Fitting a nanobody to an HTH domain protein

The surface this nanobody covers runs from a loop near the target's N terminus onto the adjoining helix, and takes in a few hydrophobic side chains from further along the chain. The target is an HTH domain-containing protein from Macrococcus.

Target sequence: MQQSIDFTKDNLKMSQEHANVLNLIKNNPKRYITRAEIVKALNKDMTYYRRLNNIINDLVTDFRLPIGSSSNLSRKGYFYCENEADFRHAEQTLISRIEGFENRLSVLRDIKSKALSK

Starting nanobody: QVQLQESGGGLVQAGGSLRLSCAAAGRTSSIFAMGWFRQAPGKEREFVGTMILSVGVTYYADSVKGRFIISRDNAKNTVYLQMNSLKPEDTAVYYCAASEEGSLSVSGYKYWGQGTQVTVSS

The two are predicted to dock like this:
Amino acid sequence: MQQSIDFTKDNLKMSQEHANVLNLIKNNPKRYITRAEIVKALNKDMTYYRRLNNIINDLVTDFRLPIGSSSNLSRKGYFYCENEADFRHAEQTLISRIEGFENRLSVLRDIKSKALSK
Amino acid sequence: QVQLQESGGGLVQAGGSLRLSCAAAGRTSSIFAMGWFRQAPGKEREFVGTMILSVGVTYYADSVKGRFIISRDNAKNTVYLQMNSLKPEDTAVYYCAASEEGSLSVSGYKYWGQGTQVTVSS
């Protein structure tokens, strides 16, 4: 169940930094923009990657903006969802990551069980 | 300093449409978002919708989603509220408001117009 944005809350503020990242993704004429391209456009270096990931998360979870990502070799990067196919693509990327993490956790638990039973 | 002037209110029958305009004057470069609020008699002022000007992103209250559309004329520093499929419960004074510095919270809307009456008859 998706919750509507509550504009009465005092912490609903989009910084200029968030708006700049959003502009690069939403108004990009190439449709896809990679993490490296965003960092370069903002005149930042590799230390910015963690901050950028947090900004993207904020834009989706706090501001409810439909930003997806693509792992396709020829279309890698972030994009702004405009149609049903875009949403399916964004969802599938996240689903694949979740399944990968679930598998890794399952294996780790098996390793733990065998190691500690001895 | 920013001045906001609404126009376009009036009387319309249920199911009808109306377009409100909000012209901004003054130091408009400081505006982050322009939005619409409404107040019915005996009720608190409520959020209708807003646009983040630099990116064109819009947000709407659930009660108006799919019926109201915010748009902007970049050349005129003007934001519009197209109201379609109007219902009697949309009757209210509609206020244009502007926010600075990234705030989308109601308390962050620093500038307000005088309001324009919209009346939807059954």

Every structure and effect described here comes from a computed model of the interface, not from measurement. Residues are numbered sequentially along each chain, without an antibody numbering scheme. Each substitution is made in the best nanobody so far, called the working design.

Do Thr50Ser and Gly102Asp together compromise recognition of the target? Yes, predicted recognition is severely compromised. Thr50 in CDR2 only grazes target Phe7, while Gly102 in CDR3 forms a backbone hydrogen bond with the backbone of target Met14. The variant has no reliable placement on the target. Adding a side chain at 102 may disturb that pairing, but this design cannot separate the two changes.

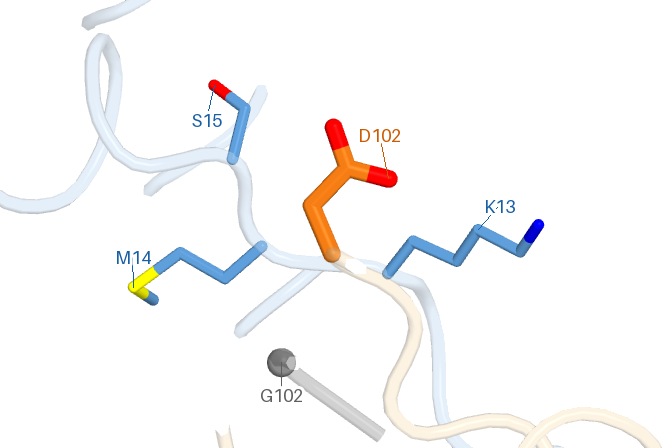
Gly102Asp near target Lys13, Met14 and Ser15, with the old residue in gray, the new one in orange and the target's residues in blue. Throughout, dashed lines are the polar contacts of just the one model drawn; the text counts only contacts that most of the models share.

Is the effect of Leu104Tyr with Ser105Asn on affinity enhancing, neutral or detrimental? Strongly detrimental, in the prediction. In CDR3, Leu104 rests against target Phe7, Leu12 and Phe63, and Ser105 hydrogen-bonds to the target backbone at Lys9 and Leu12. Both replacements are larger, so crowding could explain why no convincing complex emerges. The starting nanobody remains the working design.

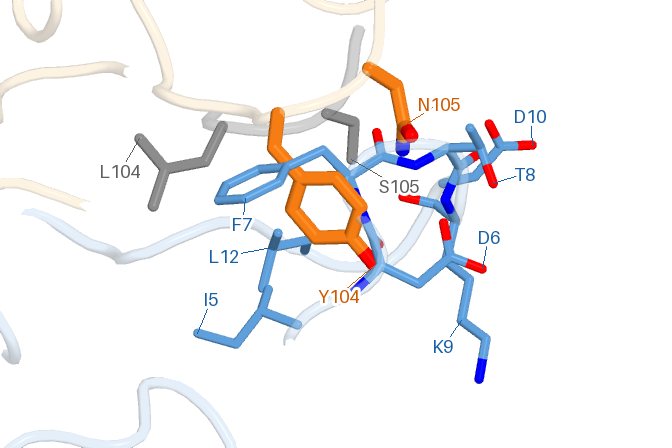
Leu104Tyr and Ser105Asn overlaid on the earlier pose, beside target Phe7, Lys9, Asp10 and Leu12.

Does Ser105Gly compromise binding relative to the working design? No, it is a predicted improvement, and it is carried forward. Glycine gives up the serine's contacts with target Lys9 and Asp10 but keeps the backbone pairing with Leu12. Elsewhere, binder Tyr59 gains contact with target Leu65, and binder Val106 with target Thr8. A smaller, more flexible residue may let the nanobody settle more comfortably against the loop.

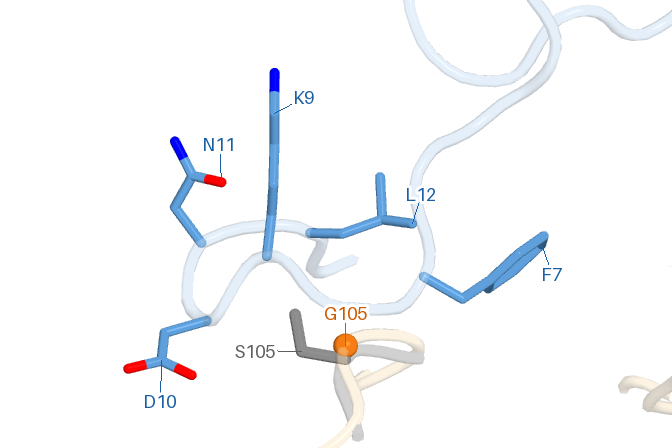
Ser105Gly beside target Lys9, Asp10, Asn11 and Leu12.

Do Ile52Pro and Gly105Glu make this nanobody a better binder? No, it is predicted to be a far worse one, with no dependable binding position. Ile52 in CDR2 normally touches target Met14, and Gly105 pairs with the backbone of target Leu12. Proline could distort CDR2, while glutamate brings bulk and negative charge near target Asp10. Either might be responsible.

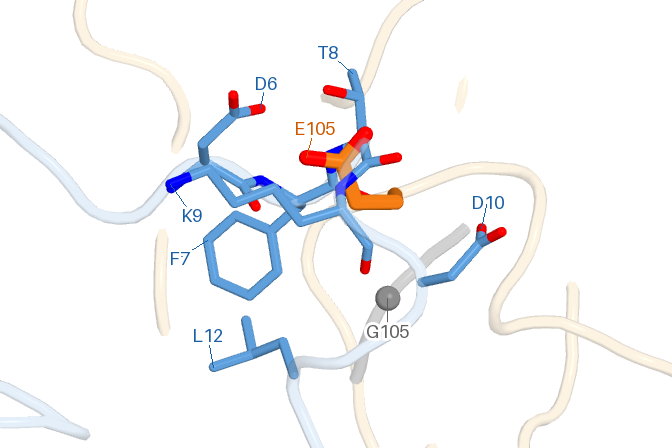
Gly105Glu overlaid on the earlier pose, near target Lys9, Asp10 and Leu12.

Does Val57Tyr compromise recognition of the target? Yes, modelled recognition falls sharply. Val57 in CDR2 sits among target Lys26, Leu65 and Tyr80, where a short, branched side chain can meet several nonpolar surfaces at once. The tyrosine variant cannot be placed with confidence, perhaps because its ring needs more room than the site offers.

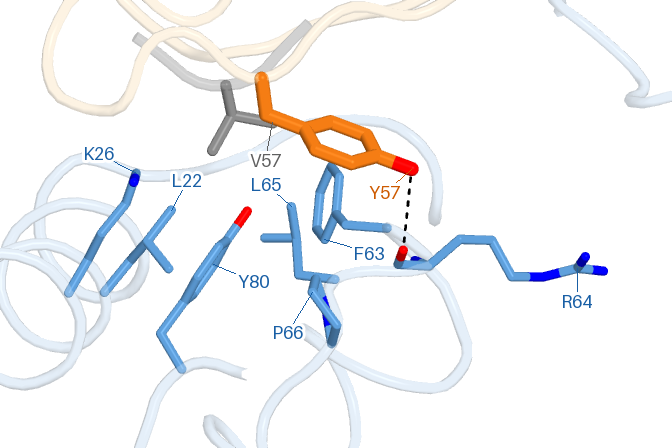
Val57Tyr among target Leu22, Lys26, Leu65 and Tyr80.

Is Val55Pro enhancing, neutral or detrimental for affinity? Detrimental, by a wide computed margin. Val55 in CDR2 lies against Leu22 and Asn23 of the target helix, and its backbone hydrogen-bonds to target Lys26. Proline is also nonpolar, but it restricts the backbone and may prevent the loop shape these contacts need. No reliable interface is found.

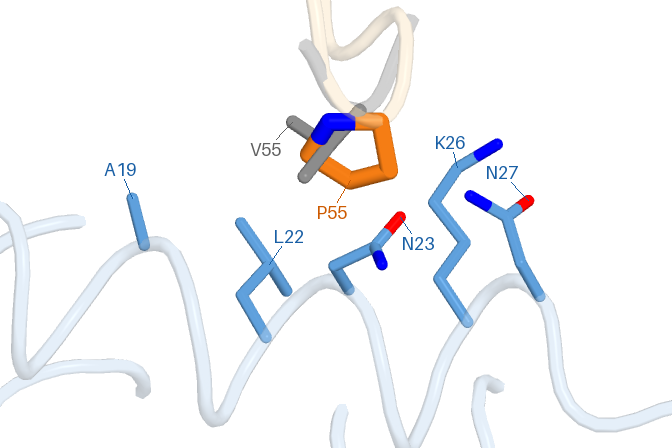
Val55Pro beside target Leu22, Asn23, Lys26 and Asn27.

Does Gly102Asp on its own compromise binding relative to the working design? Yes, predicted binding is much poorer, even with binder Thr50 left intact. A complex with Gly102 paired to the backbone of target Met14 gives way to an uncertain arrangement. The close approach of the two chains may leave no space for aspartate, or may require a bend that glycine makes more easily.

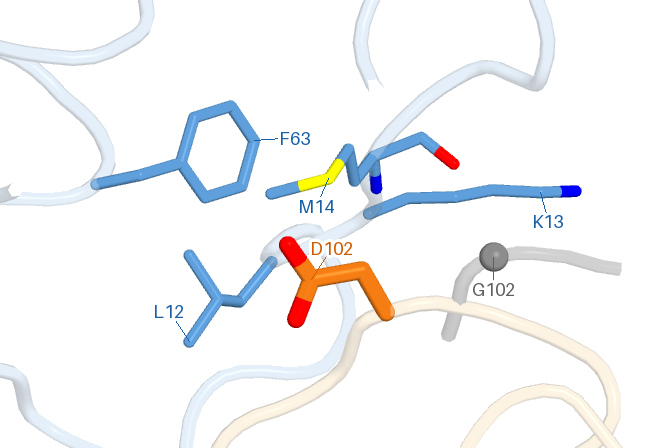
Gly102Asp overlaid on the earlier pose, near target Leu12, Lys13, Met14 and Phe63.

Do Phe32Pro and Ser54Lys make a better binder? No, the prediction is for a much worse one, without a clear docking position. Phe32 in CDR1 leans on target Met14, whereas Ser54 in CDR2 only brushes target Asn23 and Asn27. Losing an aromatic partner for the methionine is a plausible cost, though the added lysine could also contribute.

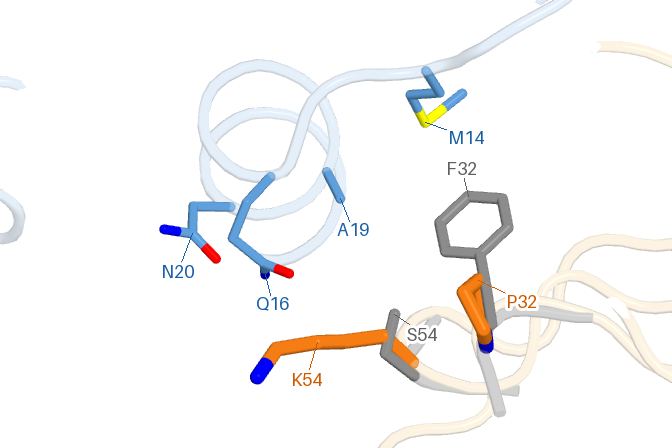
Ser54Lys and Phe32Pro overlaid on the earlier pose, near target Met14, Gln16, Ala19 and Asn20.

Does Ser54Tyr compromise recognition of the target? No, predicted recognition improves. Where serine hardly reaches the helix, tyrosine lies against target Ala19 and Asn23 and hydrogen-bonds to Asn20. The backbone of binder Val55 also gains a hydrogen bond to target Asn27. A broad ring with a polar tip seems well suited to this partly polar surface. Ser54Tyr joins Ser105Gly in the working design.

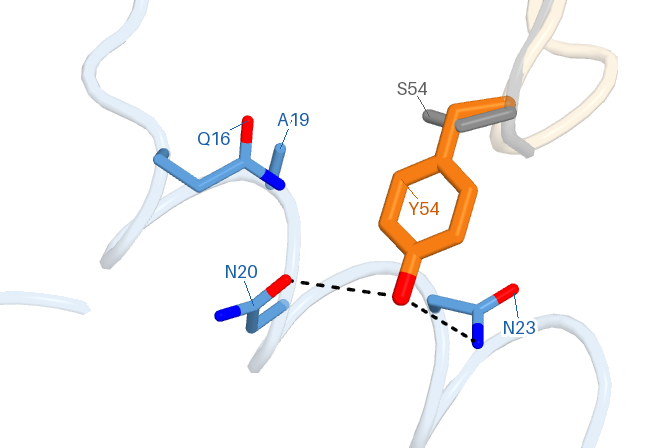
Ser54Tyr beside target Gln16, Ala19, Asn20 and Asn23.

How does Gly102His affect affinity: is it enhancing, neutral or detrimental? Heavily detrimental, as modelled. The backbone pairing with target Met14 can no longer be assigned, because the whole placement becomes doubtful. Histidine fares like aspartate despite very different chemistry, which suggests that losing glycine matters more than gaining any particular charge.

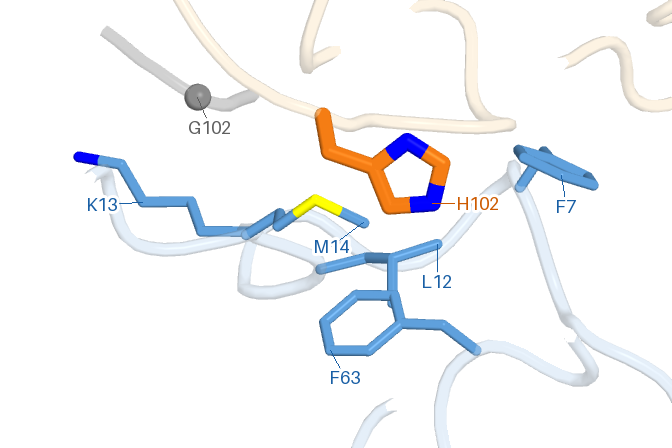
Gly102His overlaid on the earlier pose, near target Leu12, Lys13, Met14 and Phe63.

Does Ile52Pro alone compromise binding relative to the working design? Yes, expected binding drops steeply even with binder Gly105 in place, and no trustworthy complex results. Isoleucine offers target Met14 a hydrophobic partner. Proline has less reach and lacks a backbone NH, so it may both weaken that contact and unsettle CDR2.

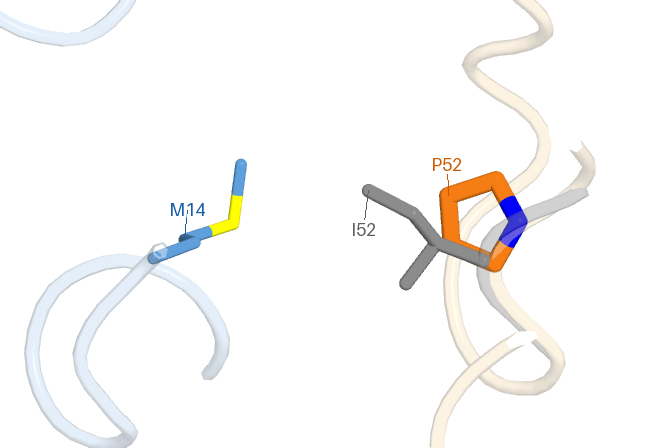
Ile52Pro overlaid on the earlier pose, next to target Met14.

Does Val106Ala make this nanobody a better binder? No, it is predicted to be about the same. At this CDR3 position, alanine keeps both the backbone hydrogen bond with target Phe7 and the contact with target Thr8. Valine's two extra carbons apparently add little, but with no gain from removing them, the working design keeps Val106.

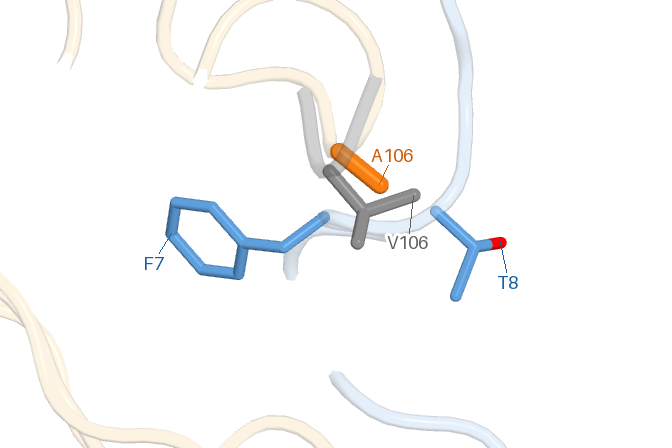
Val106Ala beside target Phe7 and Thr8.

Does Leu104Glu compromise recognition of the target? Yes, computed recognition suffers greatly, and the nanobody has no well-defined position. Leucine occupies the hydrophobic patch formed by target Phe7, Leu12 and Phe63. Glutamate would probably have to shed water there with no positive partner to offset the cost of burying its charge.

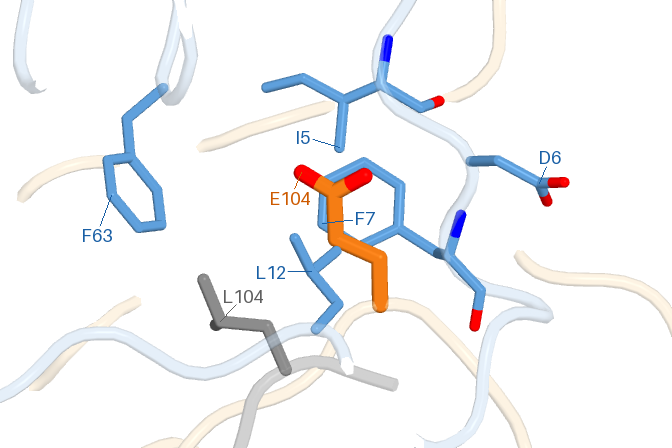
Leu104Glu overlaid on the earlier pose, among target Ile5, Phe7, Leu12 and Phe63.

Are Leu104Ile and Val106Ala together enhancing, neutral or detrimental for affinity? Roughly neutral, in the model. Isoleucine meets the same target trio of Phe7, Leu12 and Phe63 and preserves the backbone bond to Leu12, while alanine again keeps valine's contacts. The patch seems to accept a differently branched hydrophobic residue of the same size. Neither substitution is carried forward.

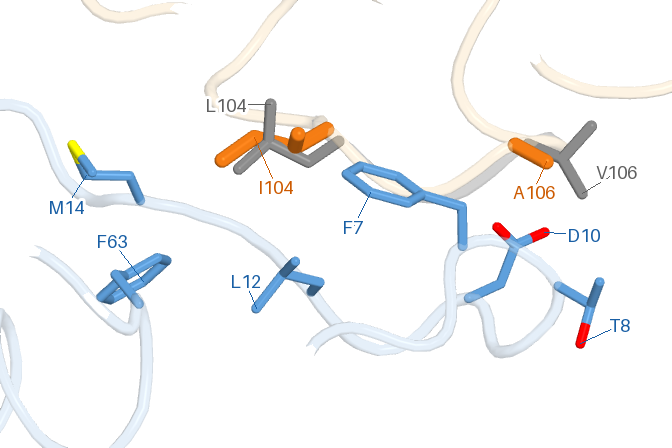
Leu104Ile and Val106Ala beside target Phe7, Thr8, Leu12 and Phe63.

Do Gly102Trp and Ser107Asp compromise binding relative to the working design? Yes, predicted binding is far worse, and the new contacts are too uncertain to read. Tryptophan puts the largest side chain where glycine pairs with target Met14. Ser107 in CDR3 touches and hydrogen-bonds to target Asp10, so an aspartate there could be repelled. The earlier results at 102 make tryptophan a likely cause, leaving the effect of Ser107Asp unknown.

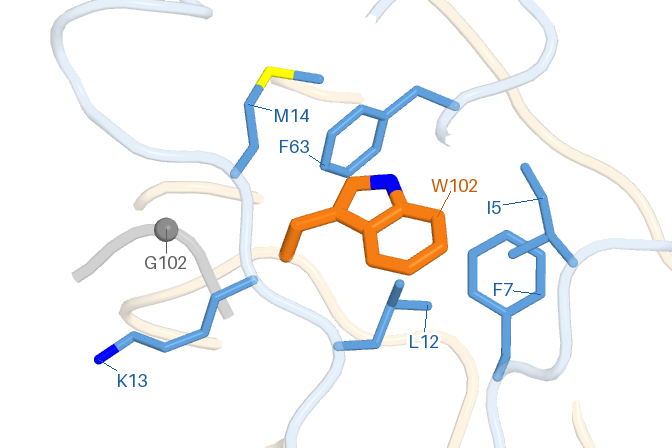
Gly102Trp overlaid on the earlier pose, near target Phe7, Leu12, Met14 and Phe63.

Do Tyr59Asp and Gly105Val make a better binder? No, a much poorer one is expected, with no secure placement. Tyr59 in CDR2 covers target Ile5, Phe7 and Leu65 and hydrogen-bonds to the backbone of Phe63. Aspartate swaps that ring for a small charged group, while valine adds branching where Gly105 runs alongside target Leu12. Both changes could plausibly hurt.

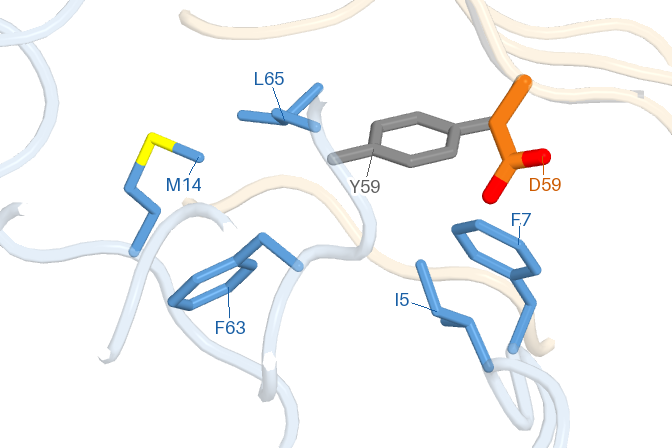
Tyr59Asp overlaid on the earlier pose, among target Ile5, Phe7, Phe63 and Leu65.

Do Tyr59Trp and Val106Tyr compromise recognition of the target? No, modelled recognition improves, and both enter the working design. Trp59 retains contact with target Phe7 and Leu65 and the hydrogen bond to the Phe63 backbone, while trading Ile5 for Met14. Tyr106 keeps valine's contacts with target Phe7 and Thr8. Further away, binder Tyr54 gains hydrogen bonds to target Gln16 and the backbones of Ala19 and Asn20, and binder Val55 loses its backbone bond to target Lys26. The larger tryptophan ring may fit the hydrophobic surface better, but neither substitution is tested alone, so the gain belongs to the pair.

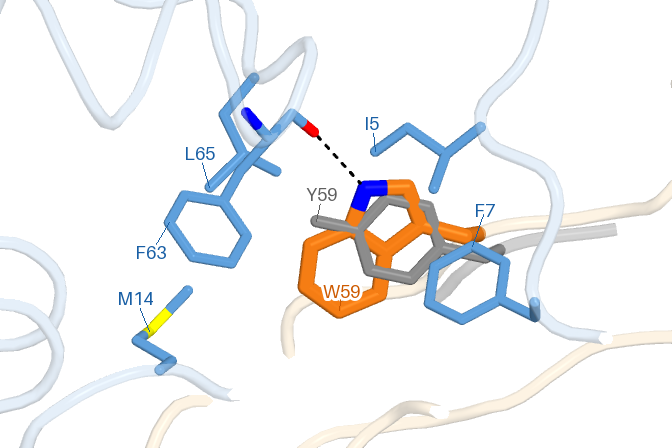
Tyr59Trp among target Ile5, Phe7, Met14, Phe63 and Leu65.

Is the effect of Val55Asn on affinity enhancing, neutral or detrimental? Severely detrimental, by prediction. Valine nestles against target Leu22, Asn23 and Lys26, with its backbone bonded to Asn27, whereas the asparagine variant yields no credible complex. A polar amide is probably a poor match for the leucine and the lysine's hydrocarbon stem. Taken with the proline result, this suggests that both shape and nonpolar character matter here.

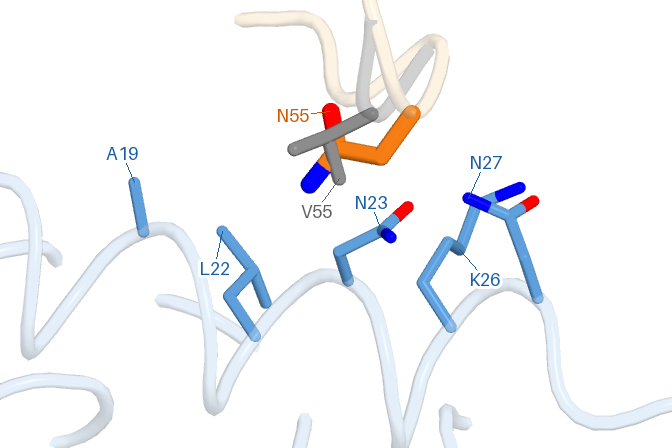
Val55Asn overlaid on the earlier pose, beside target Leu22, Asn23, Lys26 and Asn27.

The best design overall carries Ser54Tyr, Tyr59Trp, Ser105Gly and Val106Tyr. Its predicted binding is far better than that of the starting nanobody, though the modelled interface is only moderately confident.

Final nanobody: QVQLQESGGGLVQAGGSLRLSCAAAGRTSSIFAMGWFRQAPGKEREFVGTMILYVGVTWYADSVKGRFIISRDNAKNTVYLQMNSLKPEDTAVYYCAASEEGSLGYSGYKYWGQGTQVTVSS

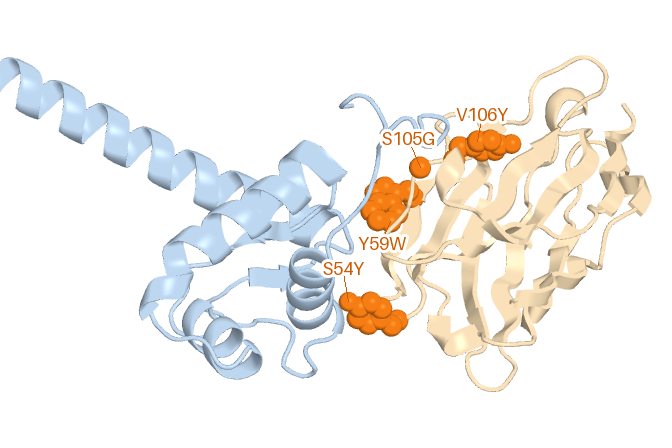
The whole final complex, with the target in pale blue, the binder in pale orange and the side chains that differ from the start as orange spheres.

Along the target's N-terminal loop, the predictions favor a CDR3 that pairs backbone to backbone: binder 102 with target Met14, binder 104 and 105 with target Leu12, and binder 106 with target Phe7. Glycine is preferred at 102 and 105. Position 106 is more forgiving, with alanine, valine and tyrosine making the same contacts.

Over the hydrophobic patch of target Phe7, Leu12, Met14, Phe63 and Leu65, they favor leucine or isoleucine at binder 104, isoleucine at 52, and an aromatic residue able to hydrogen-bond at 59, with the best result from Trp59 alongside Tyr106. Binder Phe32 helps cover target Met14. Toward the helix, they favor tyrosine at binder 54 and compact valines at 55 and 57. The changes to avoid in the binder are a side chain at 102, a negative charge at 104, proline at 52 or 55, a polar amide at 55 and a bulky ring at 57.